# Mutating a minibinder against a Tetrahymena topoisomerase

The target is a putative DNA topoisomerase from Tetrahymena thermophila, possibly a single domain of it.

Target sequence: MKQQIKYYHQLEEFQNSSLQSHQVLHIDLSENEISDQGVLVLGSALENCTNLSNLTLCLVVNQIGDQGASALGFSLANCTNLSNLTLDFRGNEIGDQGALVLGFTLANCTNLSKLELYLGENQIHQSQQLKVKSKCLKSKRLVTFEICFY

Starting binder: MEEVDRELHAIAQNALGIARQSGDRENKAAARRTFDQVGALLADLHEAAKRLPPGSPELQEFARRSLERAQELARDLQRDAEAAEERRARQ

The two are predicted to dock like this:
């Protein structure tokens, strides 16, 4: 049985939706001036999506730092039915530590079979990119795991 | 190759700044398109670097064309920024 993809382009619309009904979500909040606090709100709503299996979350060109990125990672790790995840954080304010915590947290999620994480144009030093990728590869479970810094 | 990568990132960063800070909606949209297009060029360049030998003529030519395209996008964005300033001056 194929599930219909639900699309949201505004946080408030997503928050007010039937959260437990979502199985396949595409949420594009790019250029919404989302801060760490906005990401905490988003993460909390995603935790209530108890049937969520596939998520594409686009947060391109926002104001998300280490704390928001890490918190979102922990919220998504609590989505125990989540198997396919794409997170696009390009053009935010995530530094080295946020990238390490986020990548490590998601790479160790036992339910994920596919992870794509885009971290281009953040505040991650080039010297730390190999460390982040290496640490996540050692923790890789079963299937597709990709972290991109471009 | 490293120089081209650095230049593409610089162009992406300039577009990012405009996308965040411009008060003109058309200029913000143009900057976001440029940011995405240069990001795609970076992705293509890194994919090519996985398949082609380091320092190969094929990789060098790919990088050169990627830079030329990114520089064209940067010039187009500069023209959009000038148009945005002209619109503000008429108000």
């Amino acid at each position: 049985m194929k599930q219909q993809i639900k699309y949201y382009h505004q946080l408030e619309e997503f928050q007010n939706s039937s959260l437990q009904s979502h199985q396949v979500l595409h949420i594009d909040l790019s250029e919404n001036e989302i801060s760490d606090q906005g990401v905490l709100v988003l993460g909390s709503a995603l935790e209530n999506c108890t049937n969520l299996s596939n998520l594409t979350l686009c947060l391109v060109v926002n104001q998300i730092g280490d704390q928001g990125a890490s918190a979102l990672g922990f919220s998504l790790a609590n989505c125990t039915n989540l198997s396919n995840l794409t997170l696009d954080f390009r053009g935010n304010e995530i530094g080295d530590q946020g990238a390490l915590v986020l990548g490590f947290t998601l790479a160790n999620c036992t339910n994920l079979s596919k992870l794509e994480l885009y971290l281009g144009e953040n505040q991650i030093h080039q010297s730390q990119q190999l460390k982040v990728k290496s640490k996540c590869l050692k923790s890789k479970r079963l299937v597709t795991f990709e972290i991109c810094f471009y | 190759m490293e120089e081209v990568d650095r230049e593409l990132h610089a162009i992406a960063q300039n577009a990012l700044g405009i996308a965040r800070q411009s008060g003109d909606r058309e200029n913000k949209a143009a900057a976001r398109r440029t940011f995405d297009q240069v990001g795609a060029l970076l992705a293509d360049l890194h994919e090519a670097a996985k398949r082609l030998p380091p320092g190969s003529p094929e990789l060098q030519e790919f990088a050169r064309r990627s830079l030329e395209r990114a520089q064209e996008l940067a010039r187009d964005l500069q023209r959009d920024a000038e148009a945005a300033e002209e619109r503000r001056a008429r108000q």

All structures and outcomes here are computed predictions, and none comes from a binding experiment.

## Gly39→Arg

Q: What does Gly39→Arg do in the binder's helix 2?

A: It is predicted to be very harmful. Gly39 has no stable contact with the target, and with arginine the binder cannot be reliably placed. The long side chain may be hard to accommodate in this design. The starting sequence remains the baseline.

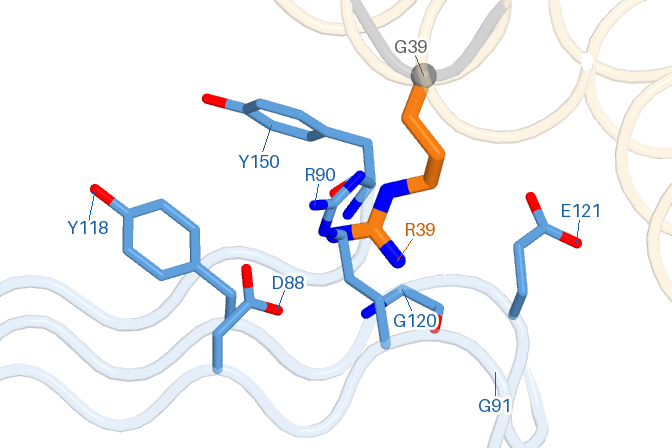
Gly39→Arg overlaid on the baseline pose near target Arg90, Tyr118 and Tyr150, with the old residue gray, the new one orange and target residues blue. Dashes in these pictures mark polar contacts in a single prediction; the text counts only contacts that most of the models share.

## Gln37→Glu

Q: How does Gln37→Glu, also in helix 2, fare?

A: This candidate is predicted to bind better and becomes the baseline. The mutation adds a negative charge with little change in size, but neither residue steadily touches the target, so contacts do not explain the gain.

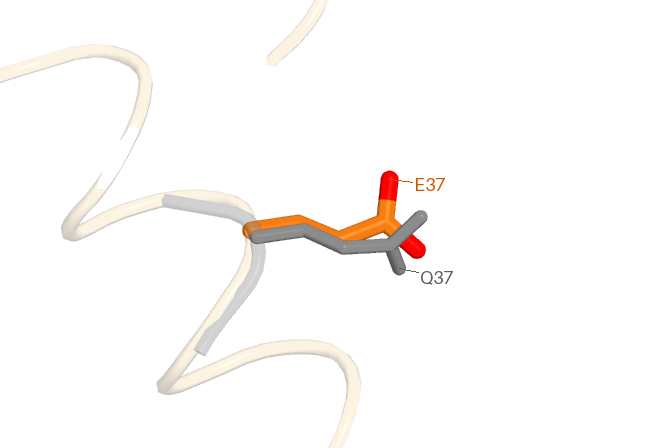
Gln37→Glu, with no target residue close enough to draw.

## Lys28→Asp and Ala43→Gly

Q: What if helix 2 takes Lys28→Asp and Ala43→Gly together?

A: The predicted effect is strongly negative, and both are dropped. Lys28 only grazes target Glu31, as Ala43 does target Tyr150, yet the candidate has no dependable binding geometry. Aspartate might repel Glu31 and glycine might loosen the helix, but their effects cannot be separated.

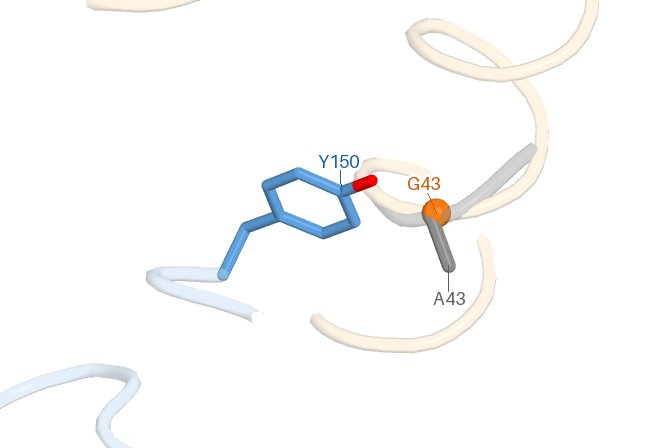
Ala43→Gly overlaid on the baseline pose beside target Tyr150.

## Gly39→Arg with Glu37 present

Q: What does Gly39→Arg do now that the binder carries Glu37?

A: It is again predicted to be very harmful, and the baseline stands. Glycine makes no lasting contact, and arginine leaves the binder's placement uncertain. The extra negative charge on the helix appears insufficient to accommodate it.

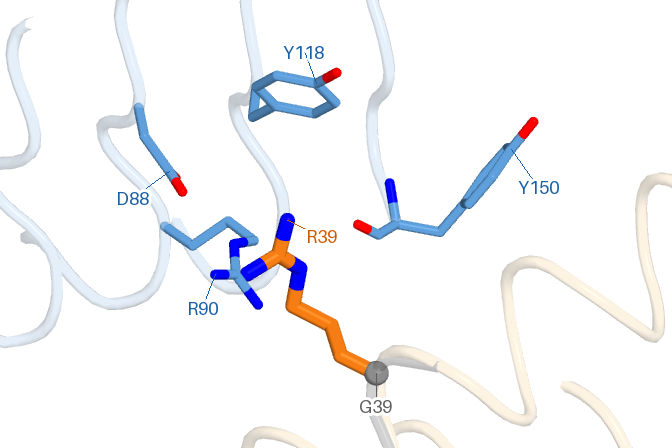
Gly39→Arg overlaid on the baseline pose near target Asp88, Arg90, Tyr118 and Tyr150.

## Gln21→Asp

Q: Does Gln21→Asp in helix 1 make a difference?

A: It is predicted to be harmless, but offers no clear gain and is not kept. Neither side chain engages the target consistently, which probably explains why a shorter, charged residue is tolerated.

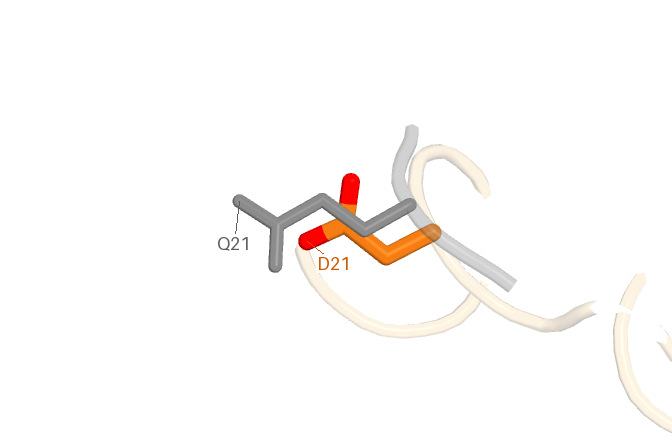
Gln21→Asp, with no target residue within drawing range.

## Arg20→Glu

Q: What follows from Arg20→Glu in helix 1?

A: The candidate is predicted to bind far worse and is set aside. Arg20 hydrogen bonds to the backbone of target loop residues Asn62, Gly91 and Asn92, whereas the glutamate version finds no convincing fit. Arginine can donate hydrogen bonds to backbone carbonyls and charged glutamate cannot, so an anchor is probably lost.

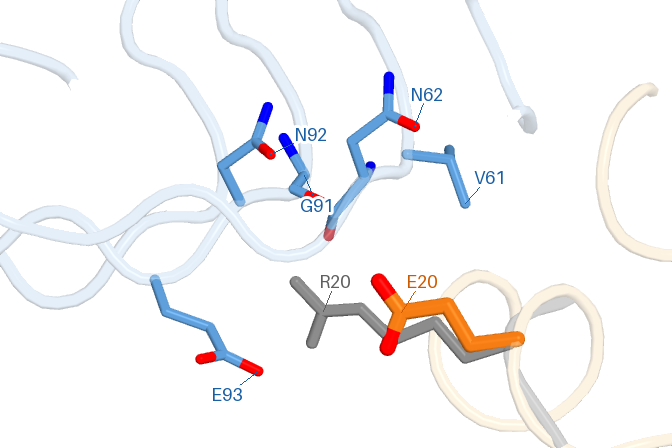
Arg20→Glu overlaid on the baseline pose near target Asn62, Gly91, Asn92 and Glu93.

## Arg20→Ser and Arg32→Pro

Q: How does the binder respond to Arg20→Ser in helix 1 with Arg32→Pro in helix 2?

A: The pair is predicted to be very harmful, and both arginines stay. In the baseline, Arg20 bonds to the target backbone, while Arg32 rests against target Val60 and Glu31, forming a salt bridge with the latter. The candidate yields no trustworthy complex. Serine is probably too short to replace Arg20, and proline removes a charge and may distort helix 2. Either could be responsible.

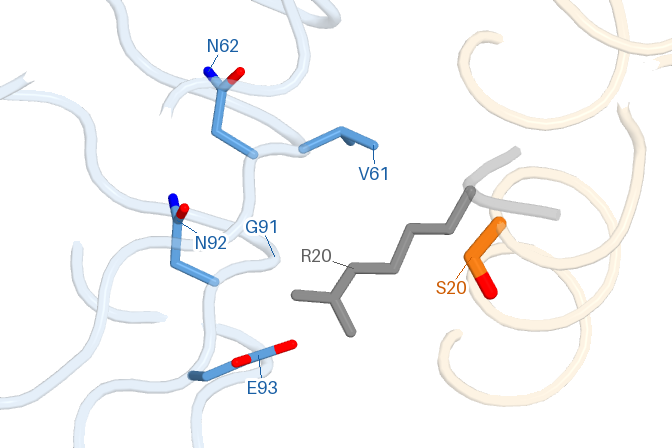
Arg20→Ser overlaid on the baseline pose near target Asn62, Gly91 and Asn92.

## Ala12→Asn

Q: What is the effect of Ala12→Asn in helix 1?

A: The predicted effect is positive, and Asn12 joins the baseline. Both residues sit against target Glu121, where a polar amide may suit the acidic side chain better than a methyl group does. Elsewhere, binder His46 gains a hydrogen bond to target Tyr150, suggesting a small shift in how the binder sits.

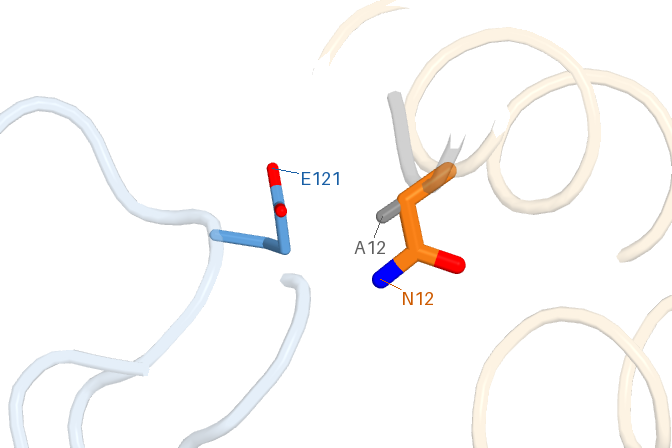
Ala12→Asn beside target Glu121.

## Gly39→Arg with Asn12 and Glu37 present

Q: What does Gly39→Arg do in a binder carrying both Asn12 and Glu37?

A: Here it is predicted to be helpful, and it is carried forward. Gly39 only brushes target Tyr150. Arg39 lies against target Arg90, Tyr118 and Tyr150 and hydrogen bonds to the Tyr150 backbone, apparently outweighing the like charge of Arg90. Binder His9, Leu42 and Ala43 also settle against Tyr150, though His46 loses its hydrogen bond there.

Only Asn12 distinguishes this candidate from the previous Arg39 candidate, so the outcome depends on that residue, perhaps because it favors a position with room for arginine.

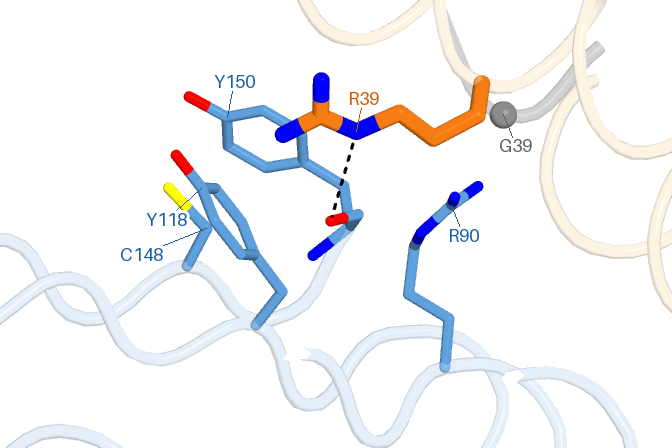
Gly39→Arg with target Arg90, Tyr118, Cys148 and Tyr150.

## Gln60→Arg

Q: Does Gln60→Arg in helix 3 change anything?

A: The predicted effect is neutral, and the baseline keeps glutamine. Neither residue holds a contact with the target, so the added charge is probably too distant to matter.

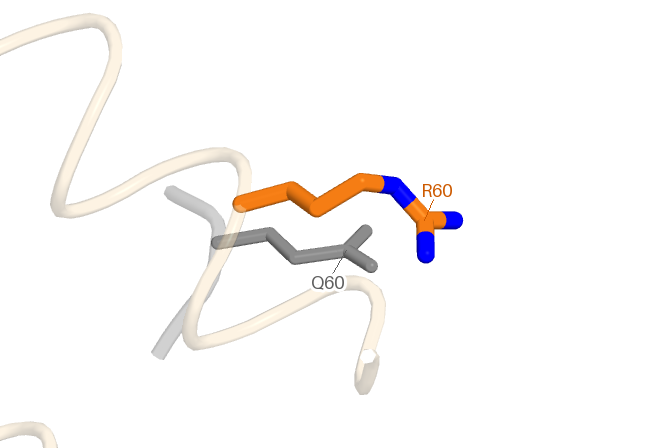
Gln60→Arg, with no target residue near enough to show.

## Leu16→Glu and Leu42→Arg

Q: What happens with Leu16→Glu in helix 1 and Leu42→Arg in helix 2?

A: This candidate is predicted to bind far worse, and neither mutation is kept. Leu16 nestles against target Val61 and Gly91, and Leu42 against target Tyr150. With both replaced, no well-defined binding mode emerges. Burying charges at these nonpolar contacts is probably costly, though neither mutation is tested alone.

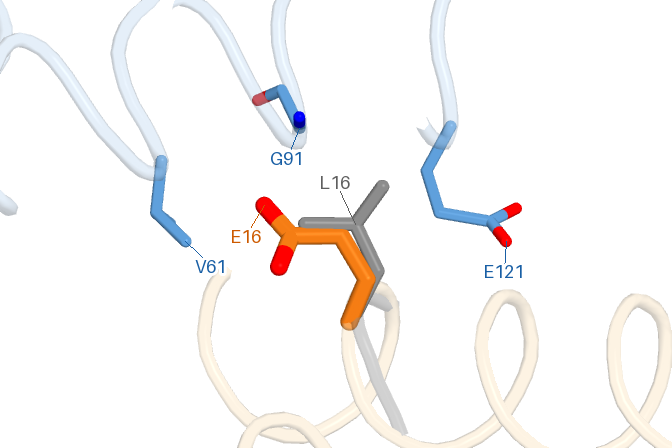
Leu16→Glu overlaid on the baseline pose near target Val61, Gly91 and Glu121.

## Ala19→Leu and Asn27→Leu

Q: What happens with Ala19→Leu in helix 1 and Asn27→Leu in helix 2?

A: The pair is predicted to be helpful, and both enter the baseline. Ala19 has no regular partner, but the longer Leu19 reaches target Val61. Binder position 27 makes no steady contact before or after, and Arg20 gives up its hydrogen bond to target Asn62. The new hydrophobic contact is a plausible source of the gain, but Leu27 could also contribute by favoring a helix.

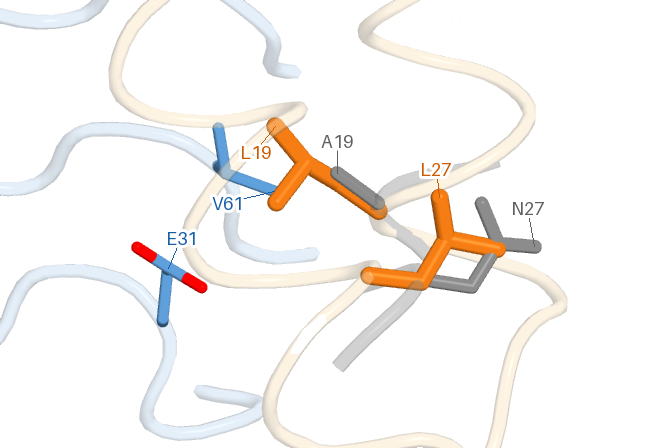
Ala19→Leu and Asn27→Leu with target Glu31 and Val61.

## Leu42→Phe

Q: How does Leu42→Phe in helix 2 compare with the baseline?

A: It is predicted to bind worse, so leucine stays. Both residues meet target Tyr150, but with phenylalanine, binder His9 loses its contact with that tyrosine and Arg39 loses its hydrogen bond to it. Binder Arg20 also loses its bond to target Asn92. New contacts from Asn12 and Leu16 to target Glu121 apparently do not compensate. The larger ring may nudge the interface out of alignment.

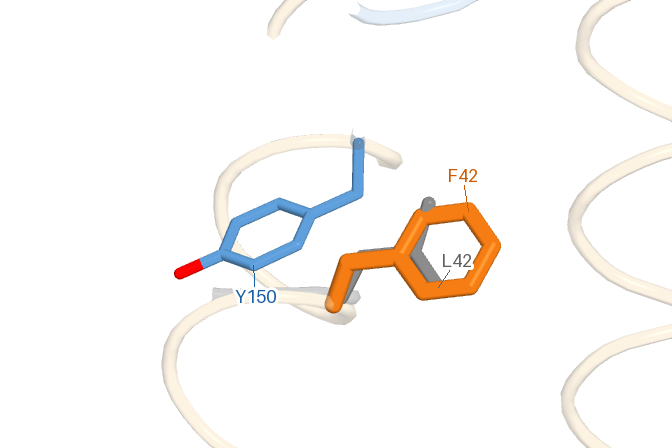
Leu42→Phe beside target Tyr150.

## Phe35→Trp

Q: What comes of Phe35→Trp in helix 2?

A: The predicted effect is strongly negative, and Phe35 is retained. Phenylalanine fits against target Val60, Arg90 and Glu121. Tryptophan keeps those partners and adds Val61, while binder Arg20 regains its bond to target Asn62. However, binder Asp36 loses its salt bridge to Arg90, and Arg32 draws away from Val60 and Arg90. The bulkier ring probably disturbs its neighbors' interactions.

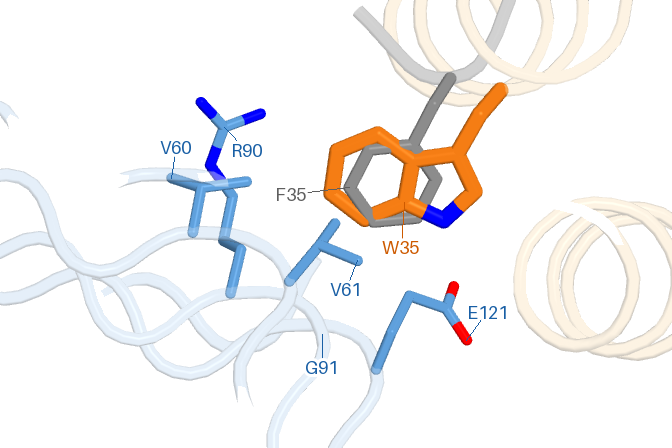
Phe35→Trp with target Val60, Val61, Arg90 and Glu121.

## Arg20→Phe

Q: How does Arg20→Phe in helix 1 fare?

A: It is predicted to be very harmful, leaving the baseline unchanged. Arg20 hydrogen bonds to the backbone of target Gly91 and Asn92, and with phenylalanine the binder has no reliable placement. As with glutamate and serine, the likely problem is the loss of a long hydrogen bond donor, which bulk cannot replace.

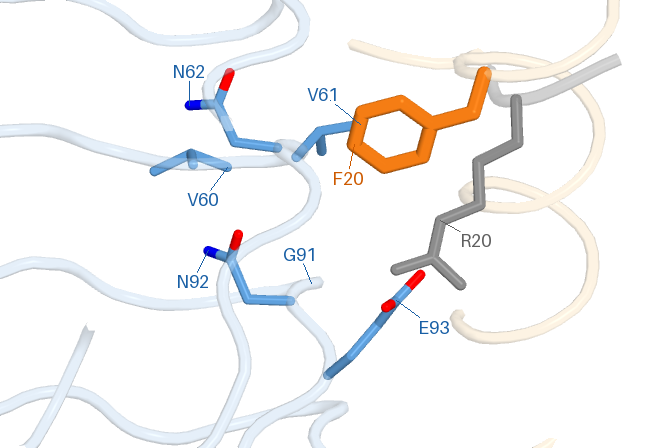
Arg20→Phe overlaid on the baseline pose near target Asn62, Gly91 and Asn92.

## Ala12→Asn, Ala19→Leu, Asn27→Leu, Gln37→Glu and Gly39→Arg together

The best design carries these five mutations and is predicted to bind far better than the start, with a confidently modelled interface.

Final sequence: MEEVDRELHAINQNALGILRQSGDRELKAAARRTFDEVRALLADLHEAAKRLPPGSPELQEFARRSLERAQELARDLQRDAEAAEERRARQ

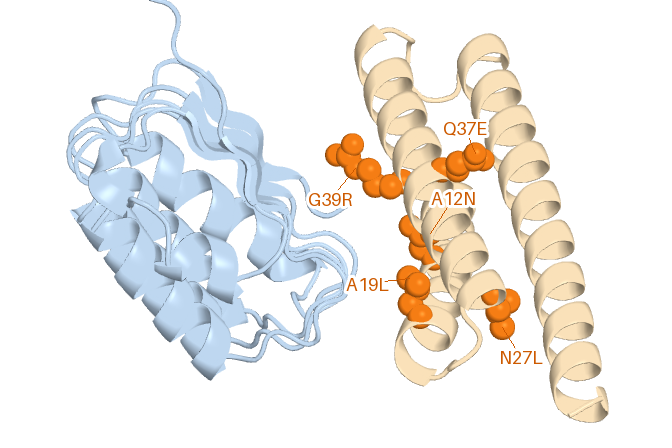
The final complex, with the target pale blue, the binder pale orange and side chains that differ from the start as orange spheres.

Q: What does this target want from a binder?

A: On helix 1, the predictions favor polar His9, Asn12 and Gln13 around target Glu121, hydrophobic Leu16 against target Val61, and Arg20 donating hydrogen bonds to the target's loop backbone. Leu19 extends the Val61 contact, although its benefit is seen only together with Leu27.

On helix 2, they favor salt bridges from Arg32 to target Glu31 and from Asp36 to target Arg90, with aromatic Phe35 between them. Binder Arg39, Leu42, Ala43 and His46 join His9 around target Tyr150, with Arg39 helping only once Asn12 is present. Glu37 is favored without a direct contact.

The predictions argue against replacing binder Arg20 or enlarging Phe35 or Leu42. Less certainly, because the mutations come in pairs, they also disfavor charges at positions 16 and 42, an acid at 28, and new proline or glycine residues in helix 2.